User: What surface does this nanobody cover on its target, a transglycosylase SLT domain-containing protein?

Target sequence: MSLDLAQLRDLVVVPTLSNLGMYSLAAEQLVMGTIAQESRGTYLKQLGKGPALGLIQMEPATHADIWRNFVRYTKRLTVDLRALLSAEADDVFEVCGVPDDTELITNLKYAVAMCRVHYWRKPQTLPEANNIKALGEYWKDHYNTFKGAGTVDEFINHFPYELYGIDKEQYV

Starting binder: QLQLVESGGGLVQAGGSMRLSCAASRNLDDYWTGWHRQAPGKQRELVAKIAGGNTYYADSVKGRFTISRDNTKNTVYLQMNSLKVEDTAVYYCAALYMFTEEEYWGQGTQVTVSS

Backbone model:
């Protein structure tokens, strides 16, 4: 049994991206495609012994790097991300400069925000909405990278086409 | 509302070095800032940009150029080493607000690399 992806989009992804001032249809589709590819929307921790956390499968090192090397140098984004944290995760941020990373597992809005911020800090412009191949290439280059096991073809295959009225069979 | 003024351009021999500066009229928090260039007859291209400790470089300049930012002086720098004739272009300082389509550009400074 998995999360309803339309509910995830409408209740979590769209509001989170909108509140951060980072919404576009392309950004929504990239985040939704990333979740579908990384966890199928079904598991909250990397299967097996790997360290990746949450629906977005973010590693603790990546999480810390985003805070230490990007968010710390922003005013608005620091405020907006901290507003999403549980009191417990924010307490860790106050002491260590990085929120407790288990927040990525349990706080869906925070997980979506961190997924978006990871892409946001990349200098390359997002592909156009509805170009699923380009979105998959962007995910491969900037989220999974050439060192990761996932492929663009897997991203294209897992993308939730039904949410957007896109015919998977005619896409390519 | 945000003004950017480039300096440091000019003529340099291939293999040489040059440092460009971009003074901003106010604080650059929440901006990607950096440098683009436009060679004659070509489209403007991103050279390098920076926000916090997060930097990006075009493949053609990696290892030769270094971008930095001094937030206390609201100034962005581009250190250009091992210059090549193909680096000849007008260099533009840019600041792009992270949360909207707002972008601000300097007037540009000419960099000419002679062989």

Reply: It covers a patch of helices and loops, numbered here sequentially along each chain. In CDR1, binder Asp29 and Asp30 meet target Lys75, while Trp32 lies against target Phe70 and Arg121. CDR2 spans target Asn69, Phe70, Arg121 and Pro123, and CDR3 reaches target Phe70, Thr74, Arg76 and Leu77. All structures and outcomes here are computed, not measured, so real binding may differ.

User: Is Asp30Lys in the binder expected to enhance or reduce affinity?

Reply: It is expected to reduce it. Binder Asp30 hydrogen-bonds to the backbone of target Lys75, whereas the variant has no reliable placement. A positive charge is probably unwelcome near target Lys75 and Arg76. The starting design remains the parent, the best so far.

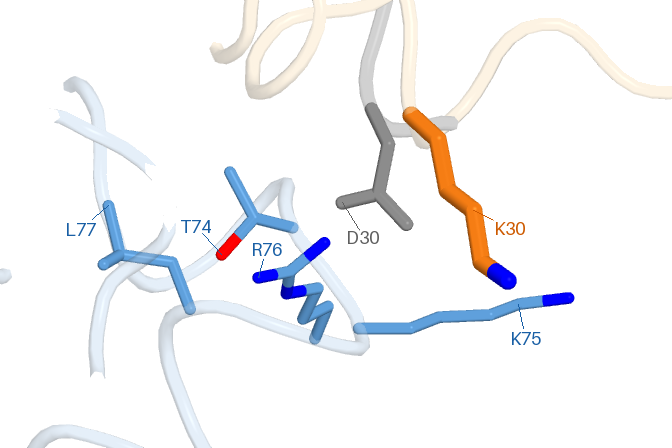
Asp30Lys overlaid on the parent's pose, with the old side chain gray, the new one orange, and target Thr74, Lys75, Arg76 and Leu77 blue. Only one of the repeated predictions is pictured each time, with dashes for its possible hydrogen bonds; only those that persist from model to model count as bonds in the text.

User: Up, down or flat: how does Gly52Ser affect predicted binding?

Reply: Down. Gly52 in CDR2 only grazes target Asn69 and Tyr73, and with serine the binding arrangement becomes uncertain. The loop may need glycine's small size or backbone freedom.

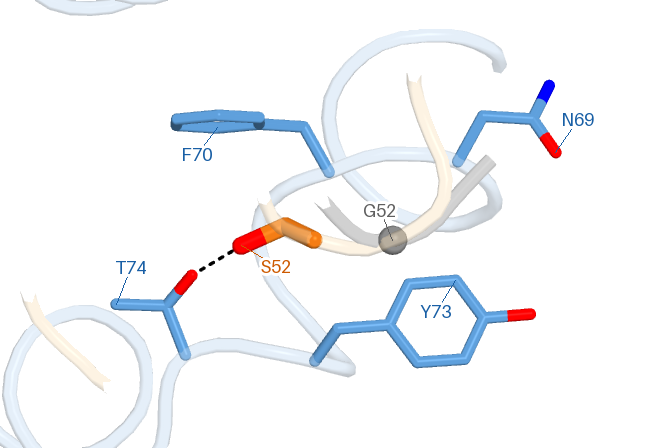
Gly52Ser beside target Asn69, Phe70, Tyr73 and Thr74.

User: How does Phe99Trp with Thr100Ser stack up against the parent?

Reply: Ahead on predicted binding, so both carry forward. In CDR3, Trp99 keeps phenylalanine's contacts with target Arg76 and Leu77 and adds target Met22 and Trp120. Neither residue at binder position 100 makes a lasting contact. Elsewhere, binder Asn71 meets target Tyr73, and binder Lys49 leaves target Pro123. The larger ring plausibly covers more nonpolar surface, though this pair does not isolate its effect.

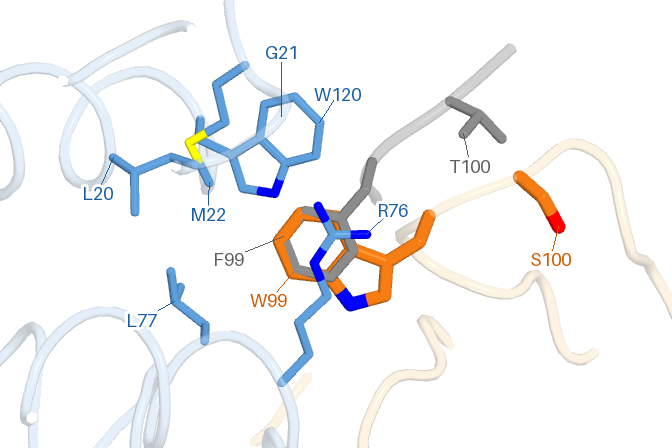
Phe99Trp and Thr100Ser with target Met22, Arg76, Leu77 and Trp120.

User: Does the Gly53Phe variant gain or lose affinity?

Reply: It gains predicted affinity and becomes the parent. This CDR2 position keeps its backbone hydrogen bond to target Asn69, and the new ring rests against target Asn69 and Tyr73. That packing seems to outweigh two losses: binder Asn54's bond to the target Asn69 backbone, and binder Trp99's contact with target Leu77.

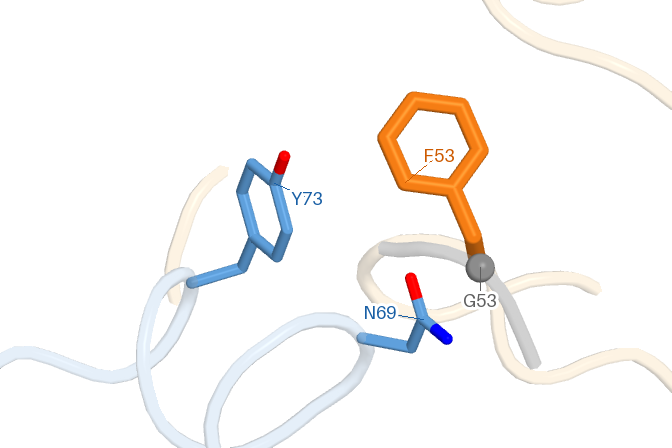
Gly53Phe beside target Asn69 and Tyr73.

User: Can Lys49Asn be regarded as beneficial for engaging the target?

Reply: Yes, it is predicted to help, and it is kept. Both the parent's lysine and the asparagine touch target Pro123 from CDR2. The gains lie elsewhere: binder Trp32 meets target Trp120, binder Leu46 meets target Pro123, and binder Asn54 hydrogen-bonds to target Arg121. A shorter, neutral residue may let its neighbors settle against this basic stretch.

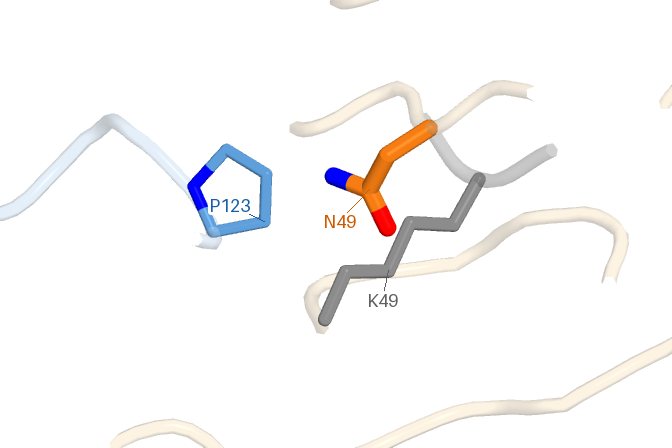
Lys49Asn beside target Pro123.

User: Should Phe53Leu enhance or reduce affinity?

Reply: It is expected to do neither, so Phe53 stays. Leucine preserves the backbone bond to target Asn69 and the packing against target Asn69 and Tyr73, suggesting that nonpolar bulk serves without a ring. Binder Trp32 gains a bond to the target Trp120 backbone, while binder Asn54 leaves target Phe70.

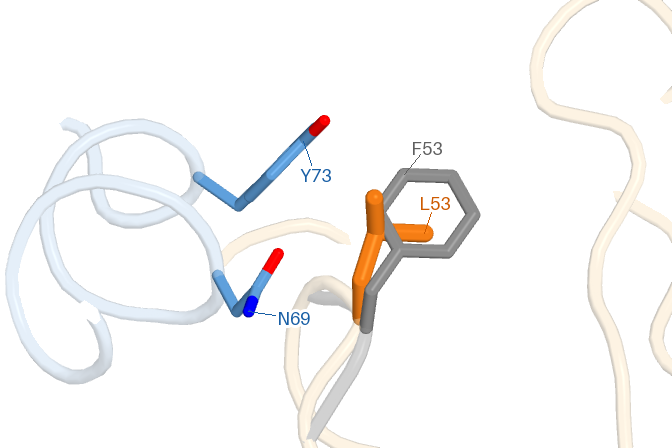
Phe53Leu beside target Asn69 and Tyr73.

User: Does Tyr56Gly send predicted binding up, down or nowhere?

Reply: Up, making this the parent. Binder Tyr56 lies against target Pro123 and Gln124 and hydrogen-bonds to the latter, while glycine merely brushes target Lys122. Binder Leu46, Asn54 and Met98 also lose some packing. However, hydrogen bonds form from binder Trp32 to the target Trp120 backbone, and from the binder Thr55 backbone to target Lys122. Removing the ring may let CDR2 seat better.

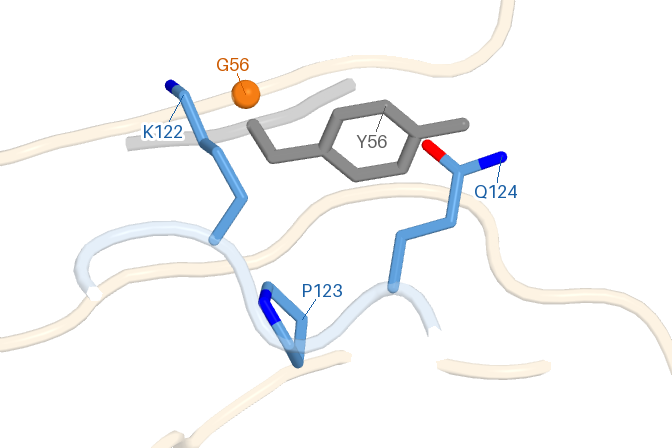
Tyr56Gly beside target Lys122, Pro123 and Gln124.

User: Where does Phe53Ser with Thr55Asp stand against the parent?

Reply: Far behind on predicted binding. Both positions keep their backbone bonds, but serine loses target Tyr73. New contacts from binder Asp29 to target Lys75 and binder Asn71 to target Tyr73 do not compensate. Lost nonpolar packing is a likely cause, although the added charge could contribute.

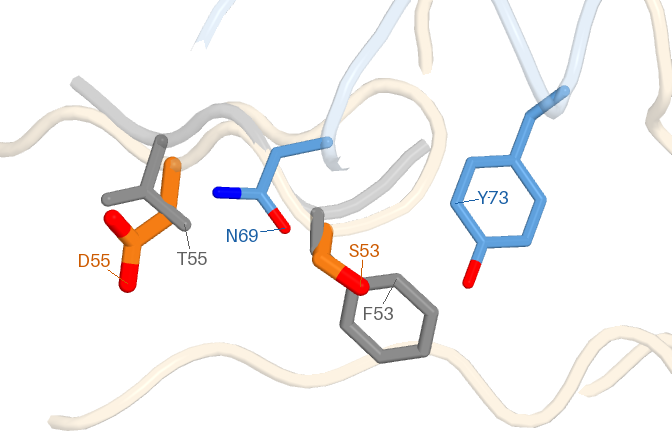
Phe53Ser and Thr55Asp with target Asn69 and Tyr73.

User: Is affinity gained or lost with Ala51Arg plus Thr55Leu?

Reply: A large loss is predicted. In the parent, Ala51 sits against target Phe70 and the Thr55 backbone bonds to target Lys122. The variant cannot be placed with confidence. Arginine may be too long and too positive near target Arg121 and Lys122, but its effect cannot be separated from leucine's.

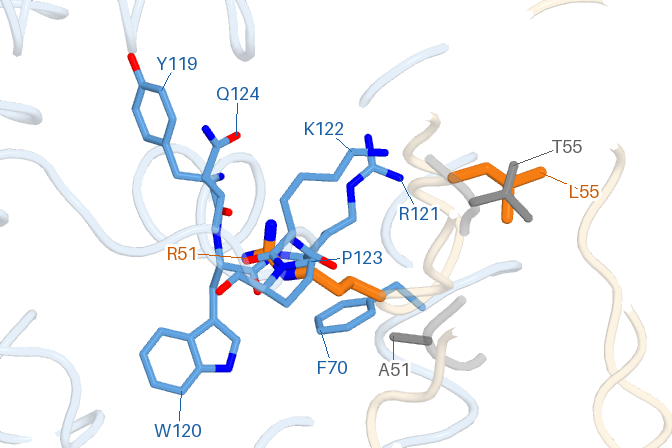
Ala51Arg and Thr55Leu overlaid on the parent's pose, with target Phe70 and Tyr119 through Gln124.

User: Does Asn54Phe count as beneficial?

Reply: No, it is predicted to be inconsequential, and Asn54 stays. Phenylalanine keeps the backbone bond to target Asn69 and gives up asparagine's hydrogen bonds to target Arg121, lying against that residue and target Lys122. Binder Thr55 loses its bond to that lysine, while binder Met98 regains target Thr74. Packing apparently offsets the lost polar contacts.

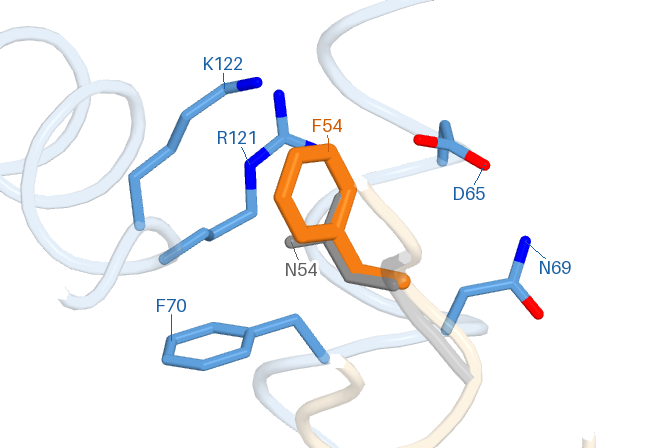
Asn54Phe with target Asn69, Phe70, Arg121 and Lys122.

User: Is Trp99Pro expected to raise or reduce affinity?

Reply: It is expected to reduce it sharply. Binder Trp99 nestles against target Met22, Arg76 and Trp120, and no dependable complex emerges with proline. Proline probably cannot span that surface and may also distort CDR3.

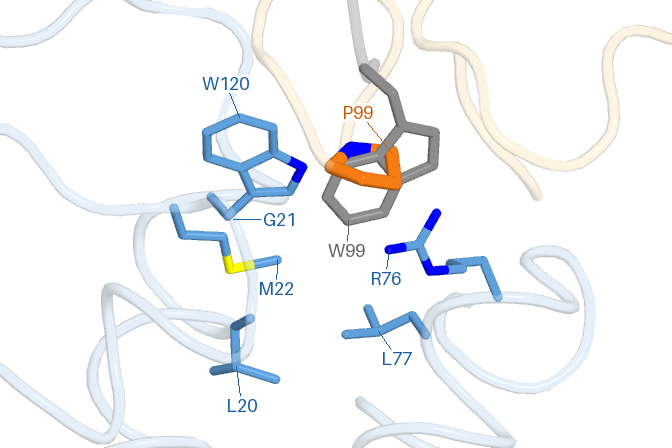
Trp99Pro with target Met22, Arg76, Leu77 and Trp120.

User: Up, down or flat for Gly52Phe?

Reply: Far down, in the prediction. Glycine's light touch on target Asn69 and Tyr73 gives way to an uncertain placement of the binder. As with serine, this suggests that the position tolerates side chains poorly.

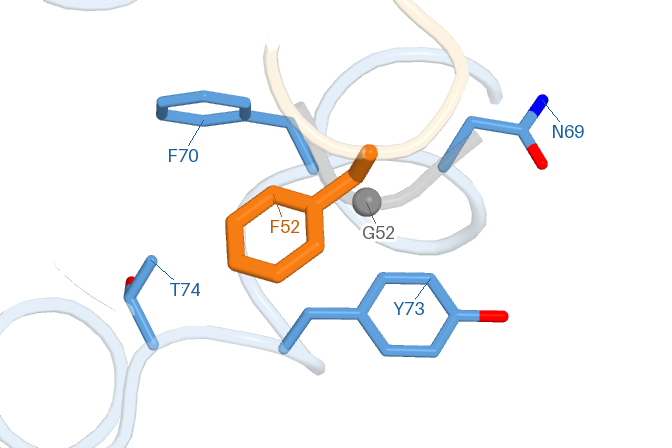
Gly52Phe beside target Asn69, Phe70, Tyr73 and Thr74.

User: How does Asp30Glu with Trp32Glu compare with the parent?

Reply: Far behind on modelled binding. Binder Asp30 bonds to the backbone at target Tyr73 and Lys75. Binder Trp32 bonds to the target Trp120 backbone and covers target Trp120, Lys122 and Pro123. The variant finds no convincing fit. Trading a broad ring for a charge is plausibly costly, but lengthening residue 30 may also matter.

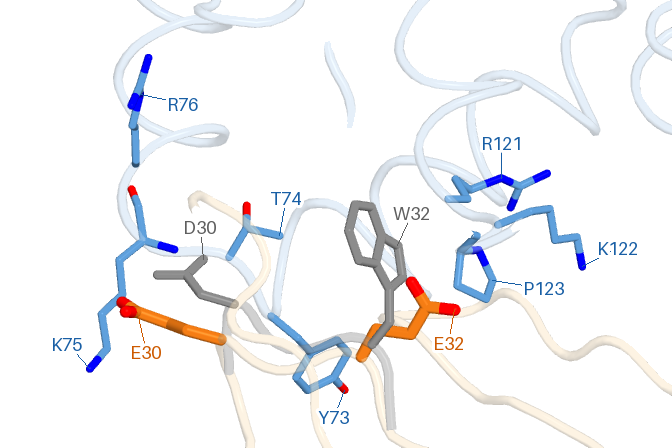
Asp30Glu and Trp32Glu overlaid on the parent's pose, with target Tyr73 through Arg76 and Arg121 through Pro123.

User: Does Trp99Asp gain or lose affinity?

Reply: It loses a great deal of predicted affinity. The ring that covers target Met22, Arg76 and Trp120 is gone, and the binder's position is unresolved. Aspartate could in principle pair with the arginine, but this result and the proline variant suggest that the site needs a large nonpolar face.

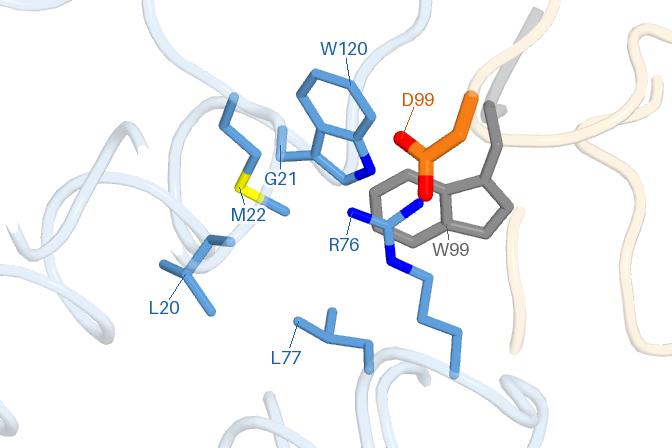
Trp99Asp overlaid on the parent's pose, with target Met22, Arg76, Leu77 and Trp120.

User: Can Asn49Val with Phe53Tyr be considered beneficial?

Reply: No, it is predicted to be detrimental. Valine still touches target Pro123 and tyrosine still engages target Asn69 and Tyr73, so their own contacts do not explain it. Binder Trp32, however, trades target Lys122 and Pro123 for Phe70 and Arg121 and loses its bond to target Trp120. That shift may be the cost, and either substitution could cause it.

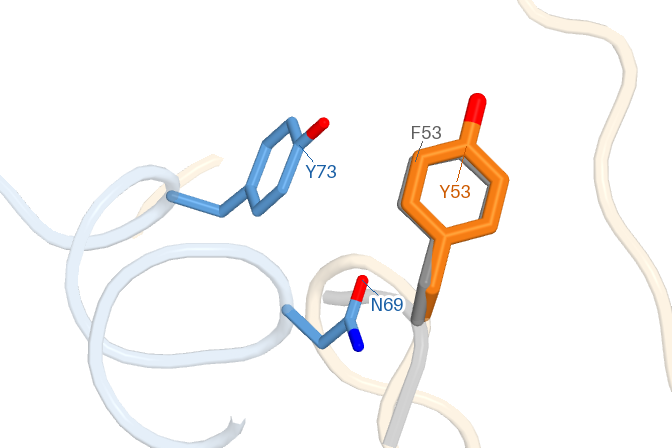
Phe53Tyr beside target Asn69 and Tyr73.

User: Would Asn27Asp with Gly52Ala enhance or reduce affinity?

Reply: A large reduction is expected. Both positions go from glancing to definite contact: binder Asp27 forms a salt bridge with target Lys75, and binder Ala52 presses on target Tyr73. Binder Asp29 and Trp99 add packing too. Yet binder Asn54 loses its bonds to the backbone at target Asn69 and Arg121, and binder Trp32 leaves target Lys122. Even a methyl group may displace CDR2, consistent with the other Gly52 variants, though Asp27 could share the blame.

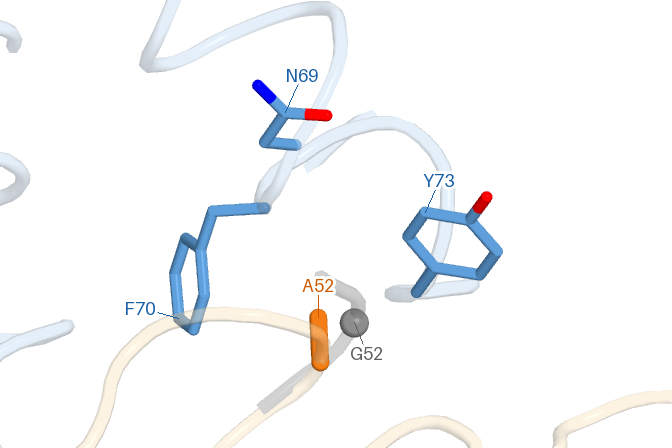
Gly52Ala beside target Asn69, Phe70 and Tyr73.

User: Is predicted binding up, down or flat with Phe53Gly?

Reply: Far down. The backbone bond to target Asn69 survives, but the packing against target Asn69 and Tyr73 disappears. With no other contact changing, that packing is the likely source of phenylalanine's value.

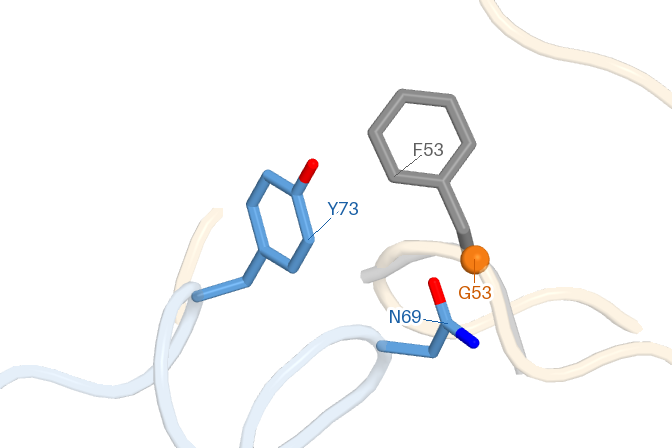
Phe53Gly beside target Asn69 and Tyr73.

User: Which design comes out best overall?

Reply: The one carrying Lys49Asn, Gly53Phe, Tyr56Gly, Phe99Trp and Thr100Ser. It is predicted to bind far better than the starting design, with a confidently modelled interface.

Final binder: QLQLVESGGGLVQAGGSMRLSCAASRNLDDYWTGWHRQAPGKQRELVANIAGFNTGYADSVKGRFTISRDNTKNTVYLQMNSLKVEDTAVYYCAALYMWSEEEYWGQGTQVTVSS

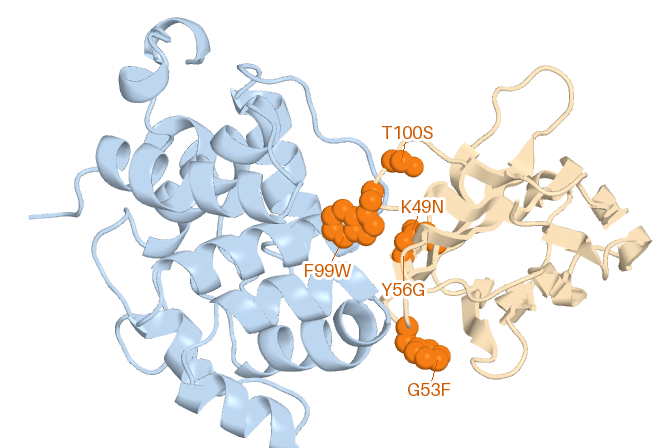
The final complex, with the target pale blue, the binder pale orange, and side chains that differ from the start as orange spheres.

User: What does this target want from a binder?

Reply: The predictions favor large nonpolar side chains at separate anchor points. Binder position 99 suits tryptophan, covering target Met22, Arg76 and Trp120. Position 53 suits phenylalanine or leucine against target Asn69 and Tyr73. Binder Trp32 appears to be another anchor, at target Trp120, Lys122 and Pro123, although it is never changed alone.

Around these, they favor a compact CDR2, with Asn49, Gly52, Gly56 and probably Ala51, and they favor binder Asp30 beside target Lys75. Hydrogen bonds to the target backbone seem to hold the loops in place, though binder position 54 accepts either asparagine or phenylalanine.

They disfavor lysine at binder position 30 or 49, side chains at 52, loss of bulk at 53, and proline or aspartate at 99. An added contact, even a salt bridge, may not pay if neighboring backbone hydrogen bonds are lost.